Student: What is the target, and where is its site?

Tutor: It is a pentapeptide repeat-containing protein from Cyanobacteriota, possibly a single domain. The site spans strands and loops of the repeats and the C-terminal stretch. Every structure and binding verdict here is predicted from a modelled interface, not measured.

Student: The target sequence is: MFNQPLHSARELLVRYRSGERAFKGAYLEGVNLQGTRLKRVNLIGANLIRADLSGANLYGANLSGADLSYANLKGTYLASANLTGANLNGTNQDEADFDGAIMPDGRIRWSGLEPTEYRSAS

The binder, a nanobody, starts as: EVQLVESGGGVVQPGGSLRLSCAASGFTISNHPMYWYRQAAGIERELIATIIDEDTTYYVDSVKGRFTISRDNSENTMYLQMNSLRAEDTGLYYCARIDIGPRVVLYWGQGTLVTVSS

This is the structural model for those sequences.
């Protein structure tokens, strides 16, 4: 069945290079994604437990609800990523870039200009 | 233009229930993660729940098991069902859309007031 969850880093990267971005629920526990280019990838609810994402480019990725526990995030570009509800327990975050990211608790991390806000009229 | 209108707030006794609505216009609500925040007097807005899609939701510990976020895509509306309400749930409740990019853009509604009084 071609509808089964993705289970391979190699398959992920082949499909990503072909233009695909949606990999909701991918099973990627323990995979090596070191230094990979995964900008704007959709990994909602993915299992990334113990994955090596060191140096990967995840700019603008959607990782909401993903399990990243014990993943290596050293030097990972997570700027503008959505990490709402993600599990980051036990991760190595040395040199990781979270600028503009929505963190697991819903707070937005930024180091530059404050977010632009629009409030609906009464 | 993006608009969000909250409704359903009111005065309720401890242990009571309320259902909040967030009517969206100017965009399709199912295409975006959506958020509920609340703001008690003298406190910054805090996230309480998010719906990323129909199967992926997140709740802060203080509301988990008591609040349920959902949406009706045919009515372009998000809901927050609040059960077992406590005095500390009192506050102004906002729904939000957050666009992540080179610069974060937040869209907020007016808020709907929830008062839990003993």
């Amino acid at each position: 069945m071609f509808n089964q969850p993705l289970h391979s880093a190699r398959e992920l990267l082949v499909r990503y290079r072909s233009g695909e971005r949606a990999f909701k629920g991918a099973y990627l526990e323990g995979v090596n994604l070191q230094g990979t280019r995964l900008k704007r990838v959709n990994l909602i609810g993915a299992n990334l437990i113990r994955a090596d994402l060191s140096g990967a480019n995840l700019y603008g990725a959607n990782l909401s609800g993903a399990d990243l526990s014990y993943a290596n995030l050293k030097g990972t570009y997570l700027a503008s990523a959505n990490l709402t509800g993600a599990n980051l327990n036990g991760t190595n975050q040395d040199e990781a870039d979270f600028d503009g990211a929505i963190m697991p608790d819903g707070r937005i991390r930024w180091s530059g200009l404050e977010p632009t806000e629009y409030r609906s009229a009464s | 233009e993006v608009q969000l209108v909250e409704s359903g707030g009111g005065v309720v006794q401890p242990g009571g229930s309320l259902r909040l609505s967030c009517a969206a216009s100017g965009f399709t609500i199912s295409n975006h993660p959506m958020y509920w925040y609340r703001q008690a007097a003298g406190i910054e807005r805090e996230l309480i729940a998010t719906i990323i899609d129909e199967d992926t939701t997140y709740y802060v510990d203080s509301v988990k098991g008591r609040f349920t976020i959902s949406r009706d895509n045919s009515e372009n509306t998000m809901y927050l069902q609040m059960n077992s309400l406590r005095a500390e749930d009192t506050g102004l409740y906002y729904c939000a859309r957050i666009d992540i990019g080179p610069r974060v853009v937040l869209y907020w509604g007016q808020g709907t007031l929830v008062t839990v009084s003993s």

Is predicted binding stronger or weaker with Y35S in its CDR1?

Tutor: Weaker than the parent, meaning the best design so far. Serine gives up an aromatic ring, but neither design docks convincingly, so contacts cannot explain the loss.

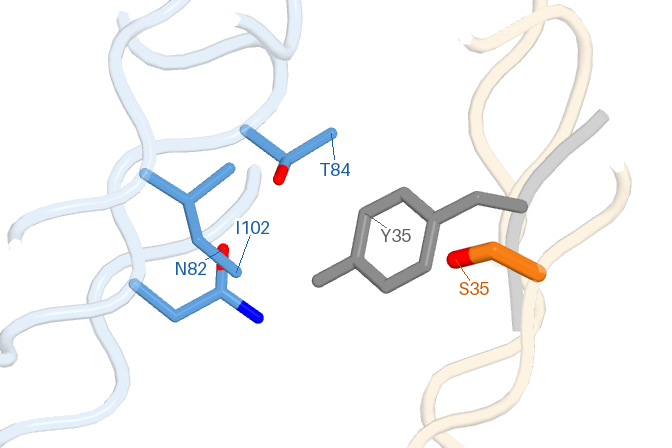
Y35S near target N82, T84 and I102, with the old side chain gray, the new orange and target residues blue. Only one of the repeated predictions is pictured each time, with dashes for its possible hydrogen bonds; the description keeps to bonds found in a majority of the models.

Student: What does L106H in CDR3 do to binding?

Tutor: It impairs predicted binding. Histidine is more polar than leucine, which may matter, though the binder's placement remains uncertain.

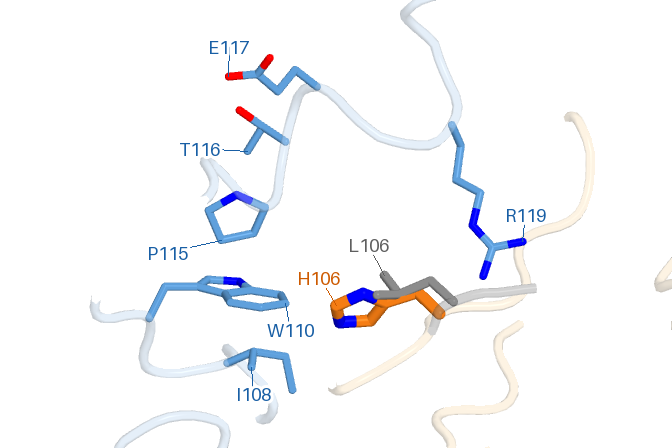
L106H near target I108, P115 and E117.

Student: How does Y107L, next door, affect the favourability of binding?

Tutor: It goes down in the prediction. Leucine lacks tyrosine's ring and hydroxyl; without a reliable pose, which one is missed is unclear.

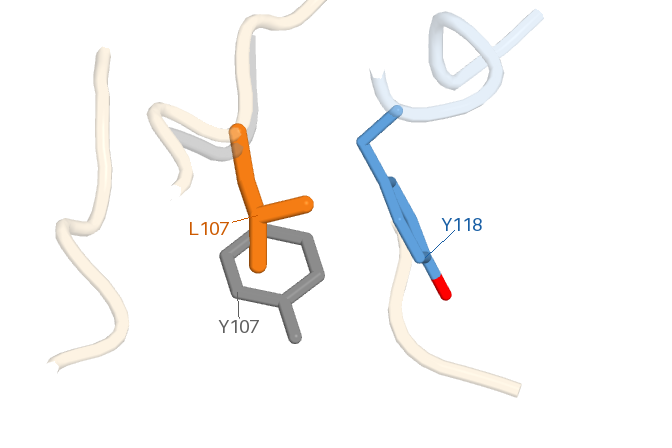
Y107L near target Y118, with the old binder overlaid on the new pose.

Student: What does L106F do to affinity?

Tutor: It reduces predicted affinity. The geometry is unresolved, but since phenylalanine is nonpolar, shape may matter here more than polarity alone.

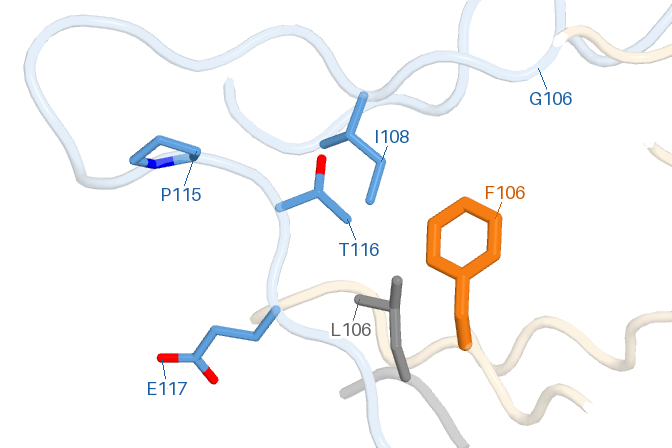
L106F near target I108, P115 and E117.

Student: Stronger or weaker with N31E in CDR1 plus L106Y?

Tutor: Predicted weaker, again without dependable contacts. The added charge and the ring cannot be judged separately, although the result fits a dislike of rings at 106.

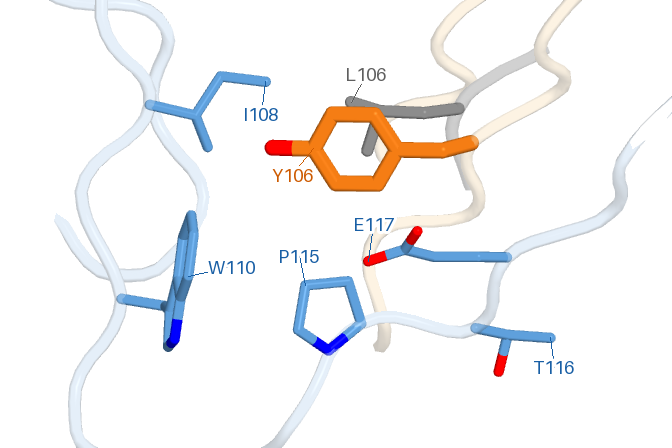
L106Y near target I108, W110 and P115.

Student: Explain what D53W in CDR2 and V104L in CDR3 do together.

Tutor: They impair modelled binding. One trades a charge for bulk and the other lengthens a side chain; the uncertain docking implicates neither in particular.

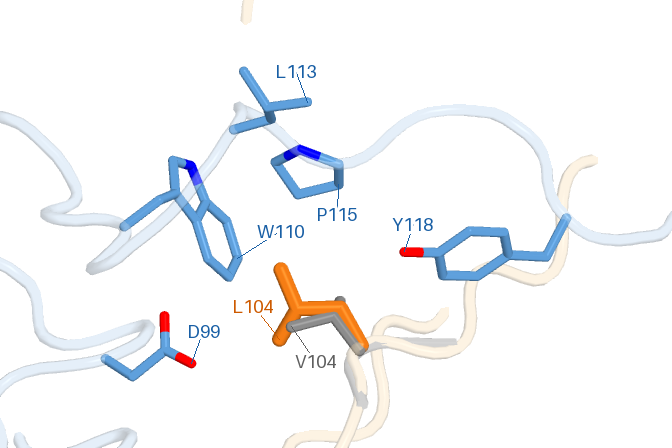
V104L near target L113, P115 and Y118, with the old binder overlaid on the new pose.

Student: How does favourability respond to I52S in CDR2?

Tutor: It is predicted to be about the same, so the parent stays. The pose is unsettled, but isoleucine's bulk seems dispensable in this background.

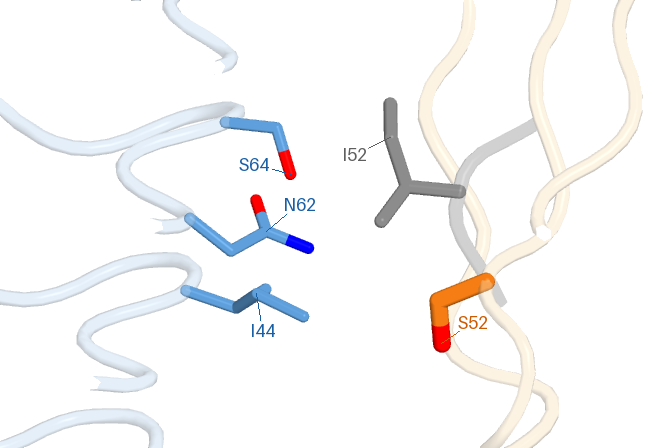
I52S near target I44, N62 and S64.

Student: What does Y107W do to affinity?

Tutor: It leaves predicted affinity roughly alone and is not kept. Given the leucine result, 107 may prefer an aromatic ring, though no trustworthy contacts confirm that.

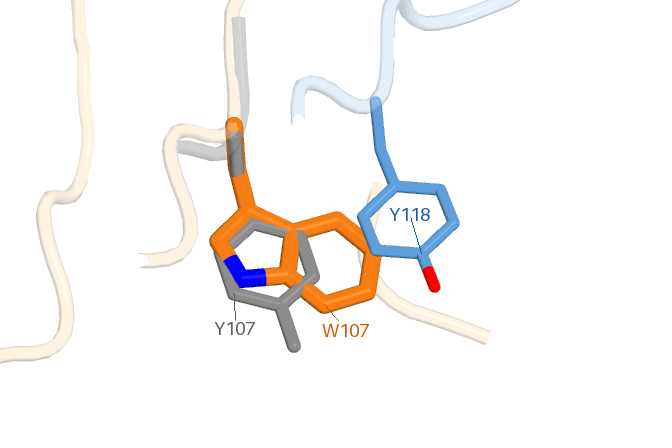
Y107W near target Y118.

Student: Is the Y35R mutant stronger or weaker?

Tutor: Weaker, by prediction, and still not reliably placed. Neither small serine nor long, charged arginine replaces tyrosine, suggesting its ring is useful.

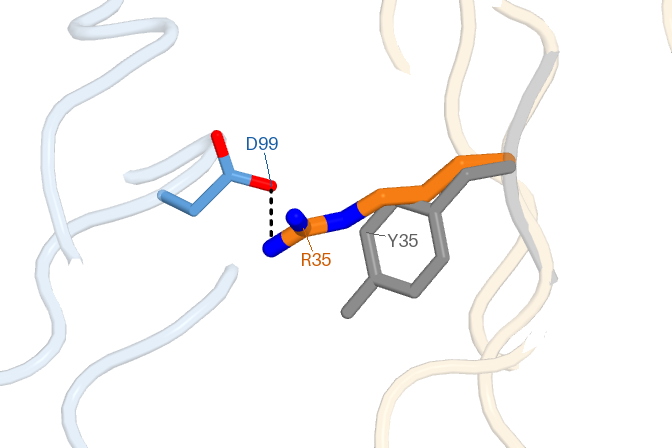
Y35R near target D99, with the old binder overlaid on the new pose.

Student: What does I100L in CDR3 do to binding?

Tutor: It greatly enhances predicted binding, and this mutant becomes the parent. A credible pose now emerges, with L100 resting against target S80, N82 and I102. The side chains are isomers, so moving the branch away from the backbone probably improves the fit or the loop's shape.

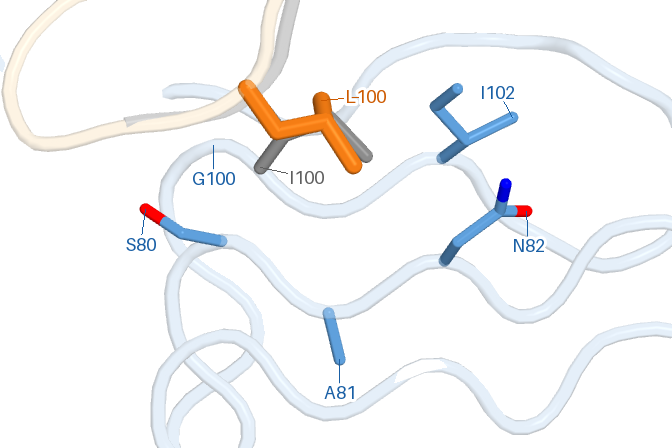
I100L near target S80, N82 and I102.

Student: How does P33Q in CDR1 affect favourability?

Tutor: It goes up in the model, and Q33 is carried forward. Proline has no lasting target contact, whereas glutamine hydrogen-bonds to target S64 and N82, plausibly suiting this polar patch. Binder Y35 also gains contact with target T84, and binder D55 a salt bridge to target K24. Binder R45 escapes the like charge of target R119, while binder T56 leaves target I44.

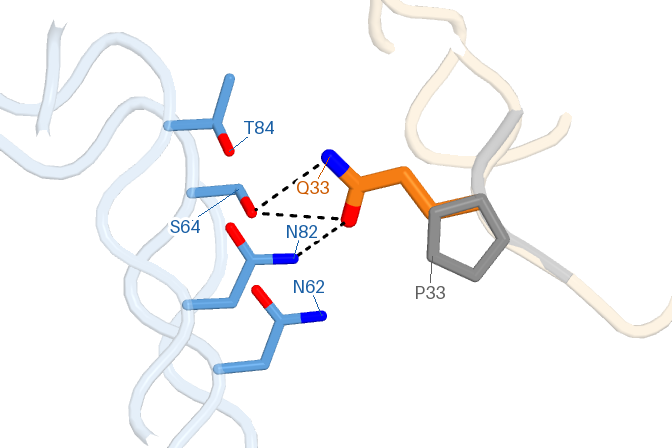
P33Q near target N62, S64 and N82.

Student: What do I98L and R103I, both in CDR3, do to affinity?

Tutor: They sharply reduce predicted affinity. In the parent, I98 lies against target I102 and I108, while R103 touches target L113 and hydrogen-bonds to target T116 and the E114 backbone. The mutant no longer docks reliably. Isoleucine cannot make those side-chain bonds, but reshaping 98 could also be responsible.

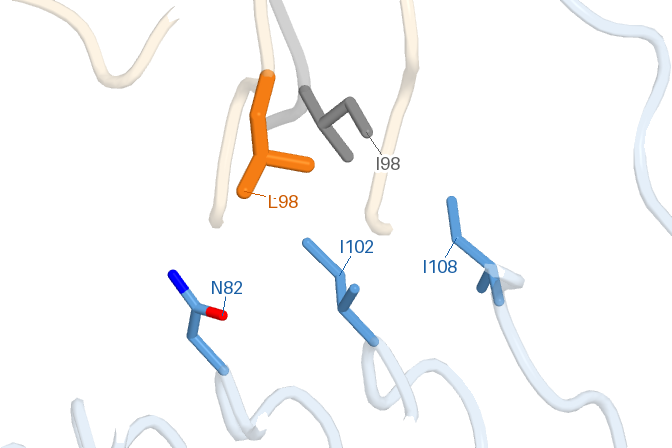
I98L near target N82, I102 and I108.

Student: Stronger or weaker with V104I?

Tutor: Predicted weaker. Both residues nestle against target G100, I108 and P115 and share a backbone hydrogen bond with target T116. Elsewhere, binder D55 loses its salt bridge and binder R45 approaches target R119, so the extra bulk may nudge the interface.

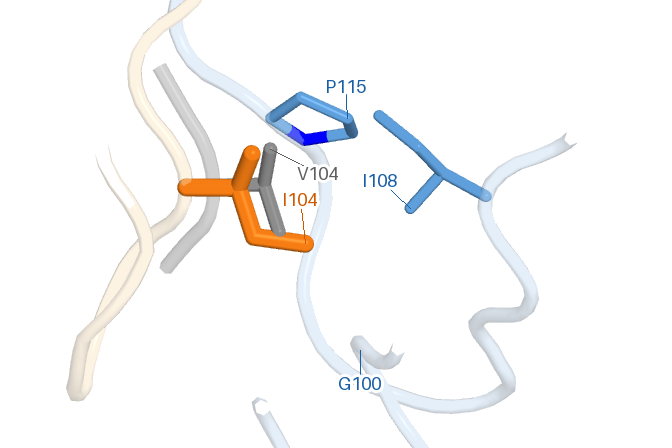
V104I near target G100, I108 and P115.

Student: Explain what V104P with V105I does.

Tutor: The pair leaves predicted binding about unchanged and is not adopted. Proline preserves the contacts at 104, and I105 meets target Y118 as valine does. Binder T56 regains target I44, and binder R45 again nears target R119, so that repulsion alone seems not to decide outcomes.

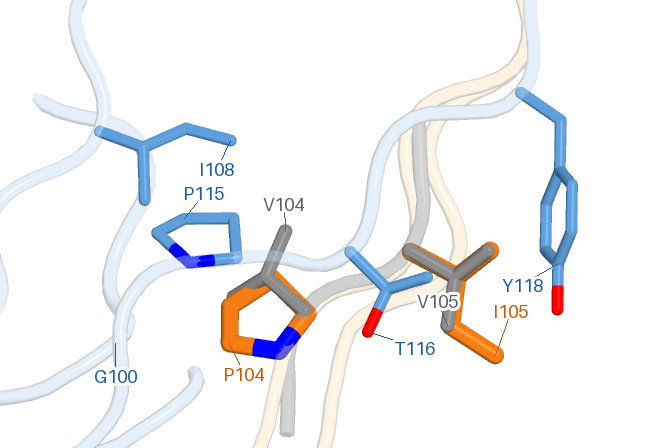
V104P and V105I near target I108, P115 and Y118.

Student: How is favourability affected by T56W in CDR2 with L106I?

Tutor: Predicted favourability goes up, making this the parent. T56 hydrogen-bonds to target K24; tryptophan instead spreads over target I44, S64 and G65. I106 retains leucine's contacts with target I108, P115 and E117, and its backbone bonds to target T116 and Y118.

Binder Q33 adds a bond to target N62. Against that, binder Y35 loses target T84, binder G109 loses its bond to target R119, and binder R45 exchanges a salt bridge with target E117 for proximity to R119. Tryptophan's broad surface may explain the gain, but the substitutions arrive together.

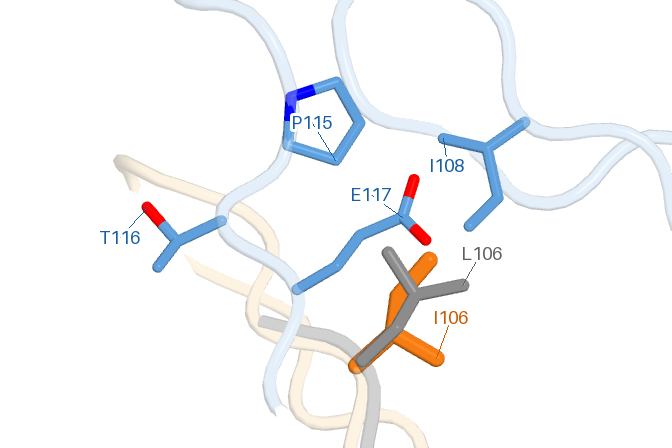
L106I near target I108, P115, T116 and E117.

Student: What do Y35L and V105Y do to affinity?

Tutor: They greatly reduce predicted affinity. Y35 hydrogen-bonds to target N82 and leans on target I102, whereas leucine only grazes target T84. Y105 loses valine's hold on target Y118. The binder shifts, making some new contacts but losing the bonds from its L4 to target S120 and its Q33 to target N62. Either substitution could drive this.

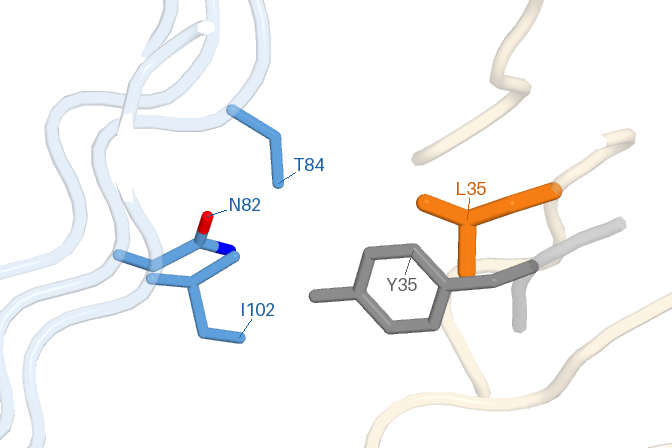
Y35L near target N82, T84 and I102.

Student: Is W56N stronger or weaker?

Tutor: Weaker in the prediction. Asparagine still reaches target I44 but loses S64 and G65. This single substitution supports the idea that tryptophan helps by covering more surface.

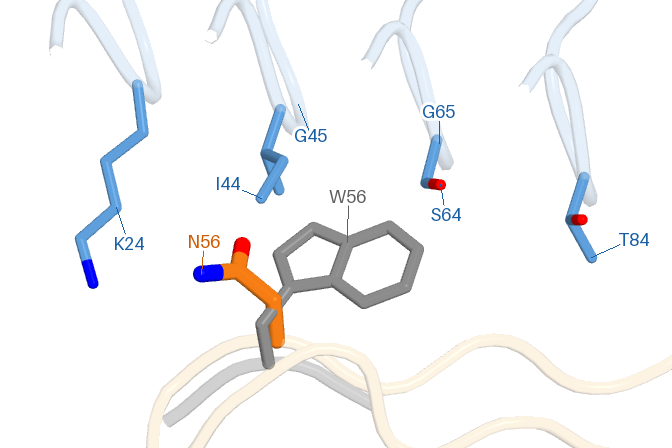
W56N near target I44, S64 and G65.

Student: Which design ranks best overall?

Tutor: The one carrying P33Q, T56W, I100L and L106I, predicted to bind far better than the start: EVQLVESGGGVVQPGGSLRLSCAASGFTISNHQMYWYRQAAGIERELIATIIDEDWTYYVDSVKGRFTISRDNSENTMYLQMNSLRAEDTGLYYCARIDLGPRVVIYWGQGTLVTVSS

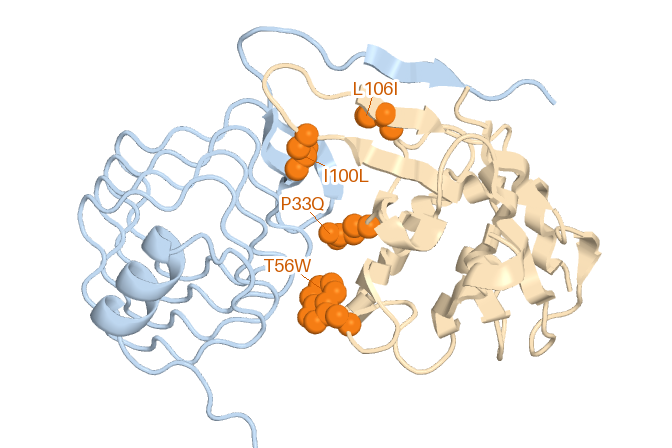
The final complex, with the target pale blue, the binder pale orange and side chains differing from the start as orange spheres.

Student: What does this target want from a binder?

Tutor: The predictions favour backbone pairing from binder V104, I106 and framework W108 to target T116, Y118 and S120. Around that, they favour closely fitting aliphatic side chains: binder I98 and L100 on target I102, and binder V104 and I106 on target I108 and P115.

On the repeats, they favour hydrogen bonds from binder Q33 and Y35 around target N82, and a broad aromatic at binder 56. Salt bridges join binder D53 to target K24 and binder E44 to target R107, though their individual worth is untested.

They disfavour rings at binder 106, extra bulk at 104, leucine at 107, replacing Y35, and the I98L and R103I pair.